# A minibinder on the surface of a CopY family regulator

The surface covered by this binder runs from the start of one target helix, across a second helix with both hydrophobic and polar side chains, to an arginine-bearing loop. The target is a CopY family transcriptional regulator from an Omnitrophica bacterium, and the binder is a three-helix protein of 73 residues. All structures here are computed, so every effect on binding is a prediction and not a measurement.

Target sequence: MARRKTRTLTELELEIMHVVWREGEATVEVIRRALEKSSKPLALPSVRTMLGILQDKNYVTRRPVGRGYAYRAVVSQDQAQKSIVKDVVDRAFEGSALDLVTALIGGKMVSKKDMDRVKQLIGEHETIDRQKKREARK

Starting binder: MSPAEEAYRMAAAELMLAVGRAVKRAYYALGSEEEKYRVLKLQVAIIEELEELLGVPDNDVIEEYQERRRRAQ

Modelled complex:
Amino acid sequence: MARRKTRTLTELELEIMHVVWREGEATVEVIRRALEKSSKPLALPSVRTMLGILQDKNYVTRRPVGRGYAYRAVVSQDQAQKSIVKDVVDRAFEGSALDLVTALIGGKMVSKKDMDRVKQLIGEHETIDRQKKREARK
Amino acid sequence: MSPAEEAYRMAAAELMLAVGRAVKRAYYALGSEEEKYRVLKLQVAIIEELEELLGVPDNDVIEEYQERRRRAQ
């Protein structure tokens, strides 16, 4: 029976996680204040509801602090990003990361600016990989 | 604090928590991010009306109320 913890986060859920990751540990009020300047501010009760949802998804845990709770991430930002990409690859591309990359490039969903950045990143990876191979031959 | 004031604050906490539980349930049932965000906006509207009628319960009062309910069950 499949568990739901592999579901992707909504945009708002991800915004809250960015606050928790940035702060390390955050109270409901710290999170509410961080969202005040966002495009989707939430009142305190709604922030509490969202933290409950993230806790159900095993993204956060809480501990008592004074008369309330402080929340921290169970899932690191890097782990969350990898999980999201894997879910998209598995569900939409039948497990093919190549098909994902091909769709991004071929679908014209990547701006020229972003494409130039991707080419730069690929070049950086190839340089590092060549360096590691030379060092390994010693 | 008088017995009437304590009862009033507990009733406010109970209503706000019940709204939160209902919103969370609807959130899970809804399929789109747009629908999920709409139910959260509805929660905000309901809470604003409750705060106008009943006042704003403190976070600790809400947490204490939840703890009392767990023990009573």

Each candidate makes one replacement in the incumbent, the best design so far, and is compared with it.

## The binder's first and second helices

Y27R, in the first helix, is expected to give a far weaker binder. The binder's Tyr27 hydrogen-bonds to target Thr10 and Glu13 and lies against Glu13, Met50 and Ile53. With arginine, the complex has no reliable modelled arrangement. Although arginine could in principle pair with Glu13, it probably cannot replace an aromatic ring over the hydrophobic Met50 and Ile53.

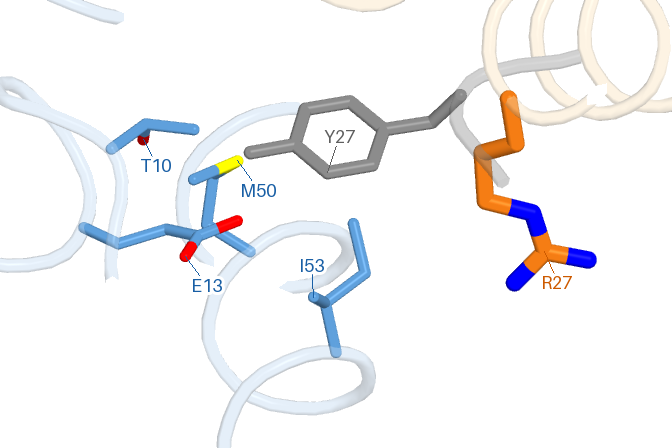
Y27R laid onto the incumbent's pose, with the old side chain in gray, the new one in orange and target Thr10, Glu13, Met50 and Ile53 in blue. In every panel, a dashed line is a polar contact in that particular model; the description keeps to bonds found in a majority of the models.

With G31E, in the following loop, the modelled interaction is essentially unchanged. Neither glycine nor glutamate makes a lasting contact with the target. Binder Lys24 gains packing against target Ile53, to no evident benefit, and Gly31 stays.

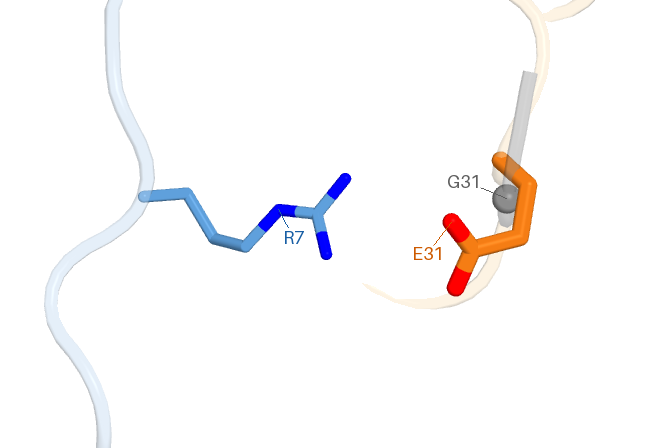
G31E shown with target Arg7.

L40K, in the second helix, makes the modelled interaction much weaker. The binder's Leu40 rests against target Met50, whereas the lysine candidate finds no dependable placement. Burying a charge beside methionine is probably costly, since lysine would give up water without an obvious partner.

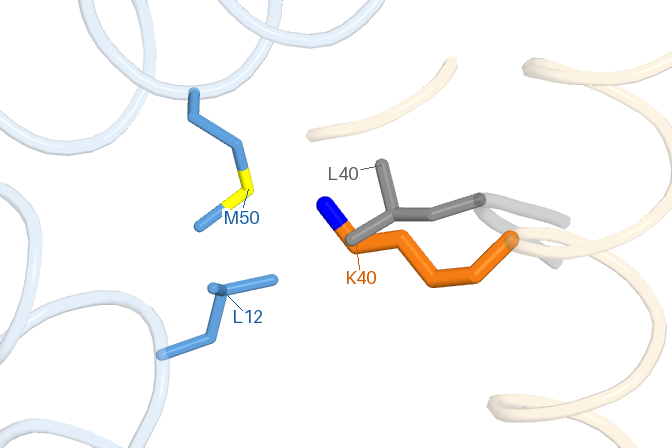
L40K laid onto the incumbent's pose, with target Leu12 and Met50.

The next candidate, L40G, is also expected to bind far more weakly, and its position on the target is likewise uncertain. Glycine removes the side chain that meets Met50 and tends to destabilize helices. Together, the two candidates suggest that this spot needs hydrophobic bulk.

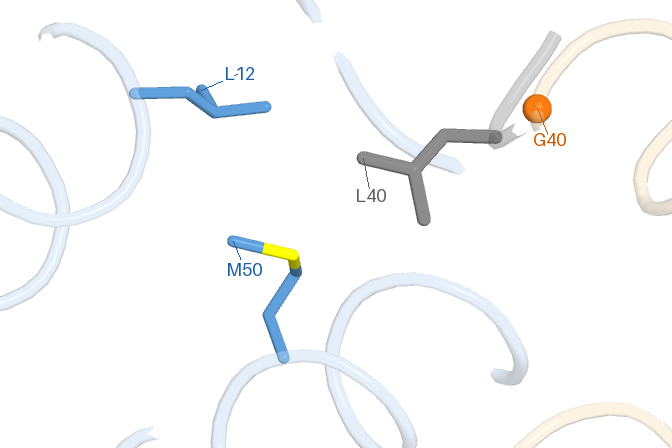
L40G laid onto the incumbent's pose, with target Leu12 and Met50.

Y8H, early in the first helix, leaves predicted binding about where it was. Neither ring engages the target. Elsewhere, binder Lys24 meets target Ile53 and the backbone of binder Leu40 hydrogen-bonds to target Ser46, but the starting design remains the incumbent.

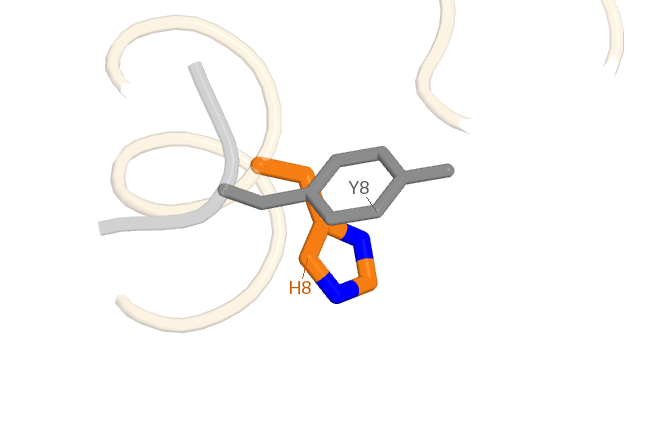
Y8H, with no target residue near enough to draw.

After Q43Y, in the second helix, the modelled interaction gets far weaker. The binder's Gln43 lies against target Ser46 and hydrogen-bonds to it and to Thr49. Tyrosine leaves the complex without a trustworthy pose, plausibly because a rigid ring cannot meet those hydroxyls as a flexible amide does.

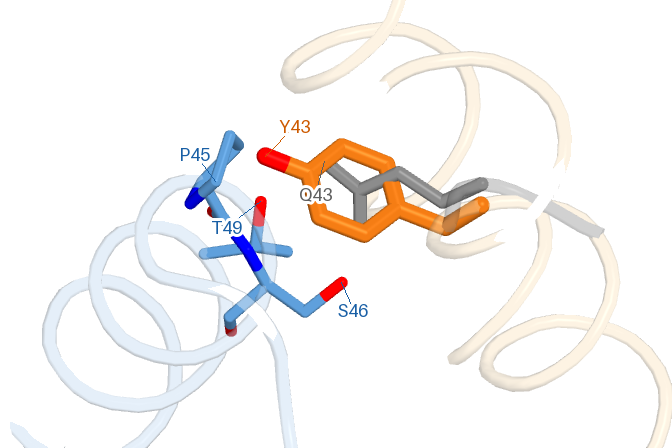
Q43Y laid onto the incumbent's pose, with target Pro45, Ser46 and Thr49.

## From the target's Arg67 loop to its Thr10 edge

E63F, in the third helix, is expected to produce a much stronger binder. The binder's Glu63 only grazes target Arg48, Arg67 and Tyr69, while phenylalanine settles against Arg67. An aromatic face suits arginine's flat, charged end and long stem, which may explain the gain.

The rest of the interface also adjusts. Binder Tyr37 gains a hydrogen bond to the target's Pro41 backbone and packing against Leu42, and binder Lys24 meets target Ile53. Binder Gln43 and Asp60 lose their packing against target Ser46 and Arg67, respectively. This candidate becomes the incumbent.

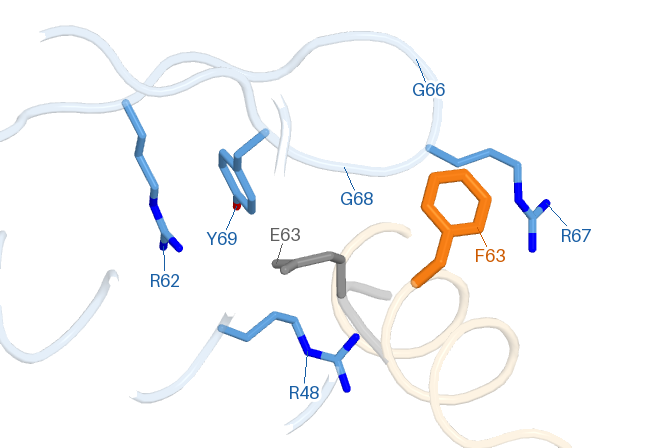
E63F among target Arg48, Arg62, Gly66, Arg67, Gly68 and Tyr69.

E33L, near the start of the second helix, sharply weakens the modelled interaction. The binder's Glu33 touches target Thr10 and Glu11 and hydrogen-bonds to the Glu11 backbone, despite the like charge nearby. Leucine keeps the packing and removes the charge, but loses the hydrogen bond. Binder Tyr37 also loses its contacts with target Pro41 and Leu42, and binder Leu40 parts from Leu42, although Asp60 regains packing on target Arg67. The branched leucine may fit poorly enough to disturb its neighbours, and Glu33 is retained.

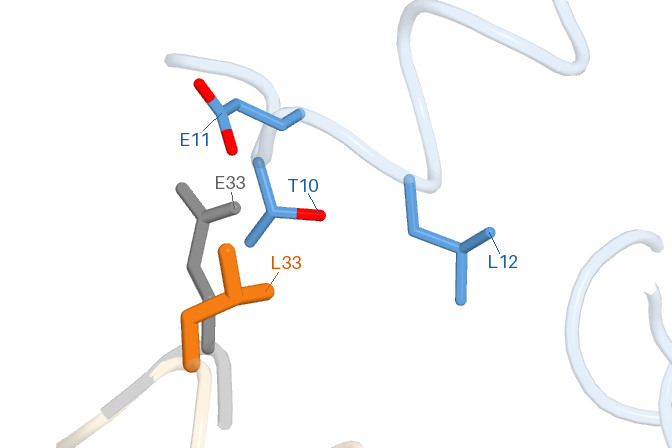
E33L beside target Thr10, Glu11 and Leu12.

With V44D, farther along that helix, the modelled interaction gets stronger. The binder's Val44 simply rests on target Ala43. Aspartate keeps that contact and adds hydrogen bonds to the backbone of Ala43 and Ser46 and to the Ser46 side chain. A target helix begins here, and the free backbone NH groups at a helix's start are natural partners for a carboxylate, a likely reason for the gain. The new incumbent carries Phe63 and Asp44.

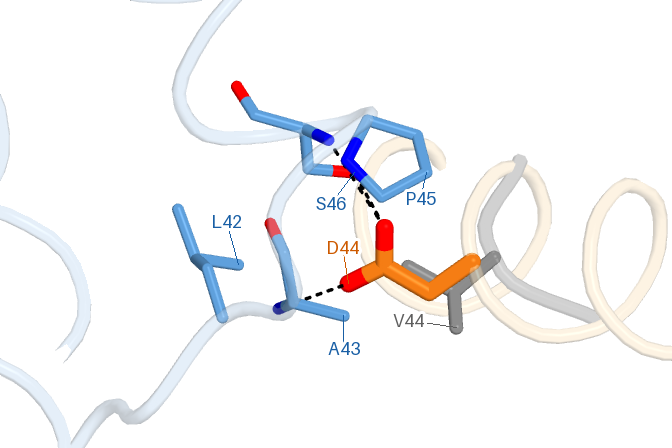
V44D beside target Leu42, Ala43, Pro45 and Ser46.

The A29E candidate, altered in the first helix, is expected to be a far weaker binder. Neither alanine nor glutamate holds a contact with the target, yet the binder shifts and its Gln43 loses a hydrogen bond to the target's Pro45 backbone. Contacts at position 29 do not explain this, and alanine stays.

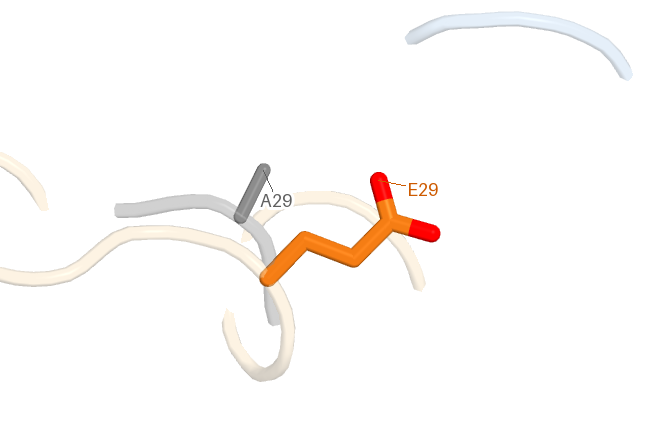
A29E with the old binder laid onto the new pose and no target residue near enough to draw.

## The third helix and the patch around target Met50

Q66E, in the third helix, makes little difference to predicted binding. The binder's Gln66 only brushes target Tyr69. Glutamate hydrogen-bonds to it and forms a salt bridge with target Arg62, while binder Phe63 gains contact with target Gly66. Polar pairs at an interface's rim often repay little more than the cost of shedding water, which may apply here. The incumbent stands.

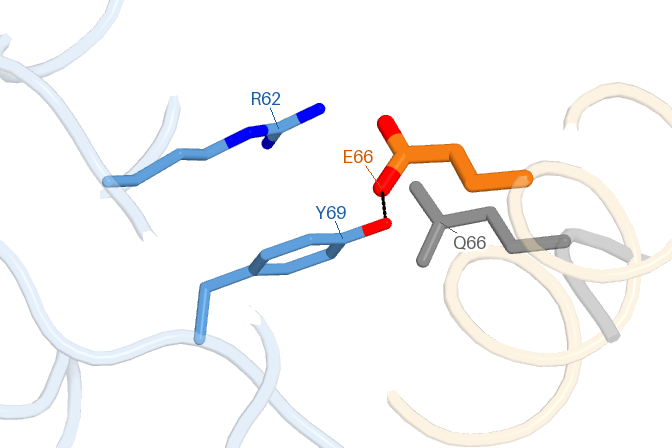
Q66E with target Arg62 and Tyr69.

L40Q, back in the second helix, makes the modelled interaction weaker. In this incumbent, Leu40 is surrounded by target Leu42, Ser46, Thr49 and Met50, and its backbone hydrogen-bonds to Ser46. Glutamine keeps all of this and adds a further hydrogen bond to Ser46. The third helix gains some packing, but binder Asn59 loses its bond to target Arg48, and binder Glu33 its packing on target Glu11. Glutamine is less damaging than lysine or glycine were in the starting design, yet all three suggest a preference for a hydrophobic side chain.

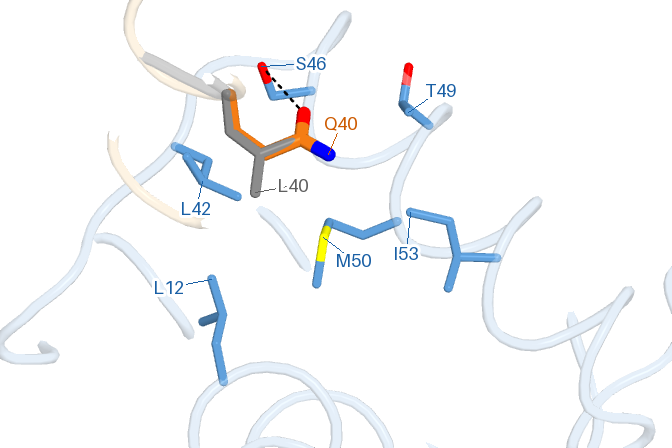
L40Q among target Leu12, Leu42, Ser46, Thr49, Met50 and Ile53.

D58Y, in the third helix, is expected to bind about as well as the incumbent. The binder's Asp58 forms a salt bridge with target Arg48. Tyrosine instead hydrogen-bonds to Arg48 and lies against it, Leu44 and Pro45, while binder Gln43 loses its bond to the target's Pro45 backbone. The exchange appears even, and Asp58 is kept.

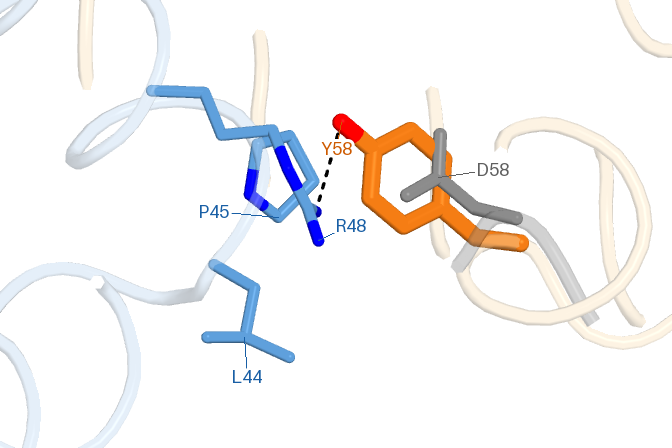
D58Y with target Leu44, Pro45 and Arg48.

Next door, N59Q leaves the modelled interaction roughly level. The binder's Asn59 hydrogen-bonds to target Arg48, whereas the longer glutamine only skims target Leu44. Binder Ile62 now packs against Arg48, so the lost bond is either dispensable or offset. Asn59 stays.

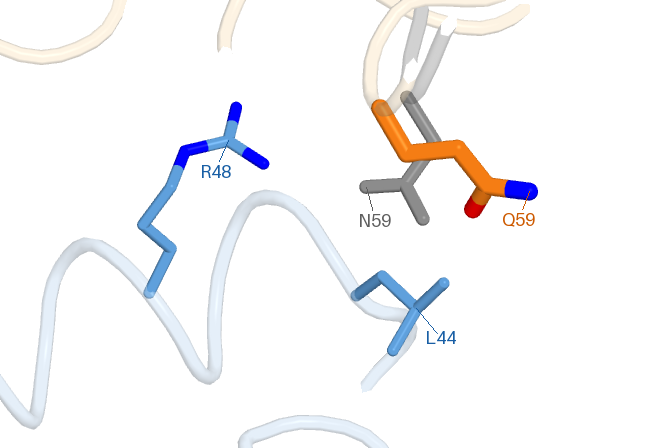
N59Q with target Leu44 and Arg48.

F63Y is expected to yield a much weaker binder. Both rings lie against target Arg67, but with tyrosine the binder shifts its position. The added hydroxyl may be hard to accommodate, although the contacts reveal no specific cause. An aromatic ring alone is evidently not enough, and Phe63 remains.

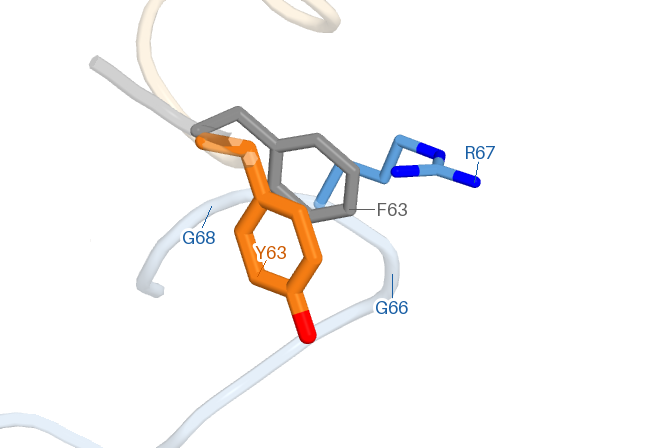
F63Y with target Gly66, Arg67 and Gly68.

## Along the second helix

With E33M, predicted binding holds about steady. Methionine touches target Thr10 and Leu12, giving up glutamate's packing, backbone hydrogen bond and like-charge encounter at target Glu11. Binder Leu40 also loses contact with target Thr49. Since methionine and leucine both lack that hydrogen bond, its loss alone cannot explain leucine's result. A long, flexible side chain may be what matters. Glu33 is kept.

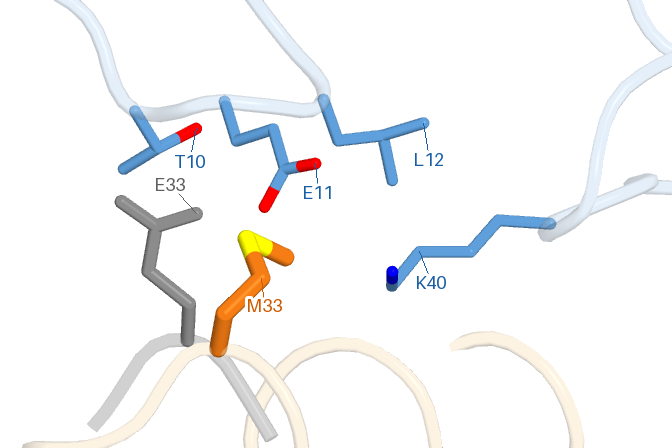
E33M with target Thr10, Glu11, Leu12 and Lys40.

Under Q43T, the modelled interaction becomes far weaker. The binder's Gln43 rests on target Pro45 and hydrogen-bonds to its backbone, as well as to Ser46 and Thr49. Threonine is polar too, but scarcely reaches Ser46. Taken with tyrosine's result, this suggests that both glutamine's reach and its amide matter.

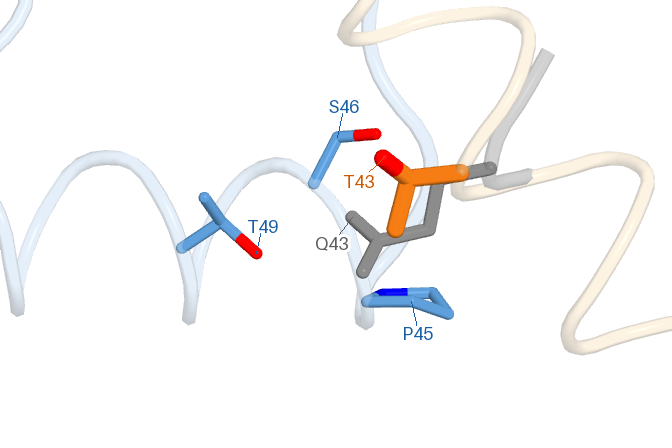
Q43T with target Pro45, Ser46 and Thr49.

## What the target wants

The best design carries E63F and V44D. It is expected to be a far stronger binder than the starting design, and its interface is modelled with confidence.

Final binder: MSPAEEAYRMAAAELMLAVGRAVKRAYYALGSEEEKYRVLKLQDAIIEELEELLGVPDNDVIFEYQERRRRAQ

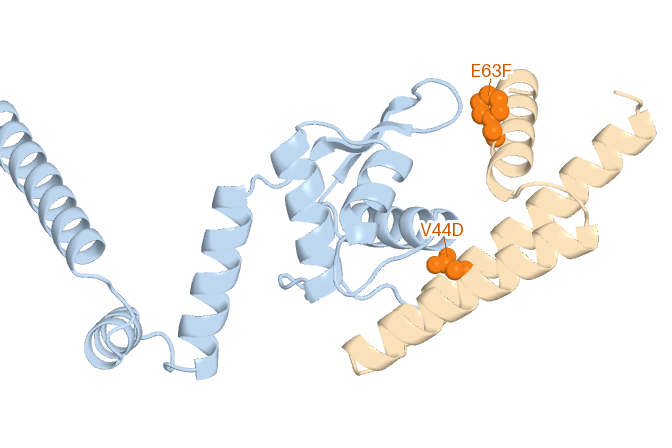
The final complex, with the target in pale blue, the binder in pale orange and the side chains of binder Asp44 and Phe63 as orange spheres.

The predictions favor hydrophobic cover for the target's Met50 patch, supplied by binder Tyr27 and Leu40, with the tyrosine also hydrogen-bonding to target Glu13. Where the target helix begins, around Ala43, Pro45, Ser46 and Thr49, they favor well-placed polar groups: a long amide at binder position 43 and a short carboxylate at 44. Against target Arg67, they favor phenylalanine at binder position 63. Binder Lys24, Tyr28 and Tyr37 also contact the target, but go untested.

The edges are more permissive in these models. Binder position 33 accepts glutamate or methionine, and the replacements at 58, 59 and 66 alter contacts without a net gain. The changes to avoid are arginine at 27, a polar or missing side chain at 40, a ring or a short side chain at 43, leucine at 33 and tyrosine at 63. Glutamate at 29 is also disfavored, a reminder that a residue need not touch the target to affect predicted binding.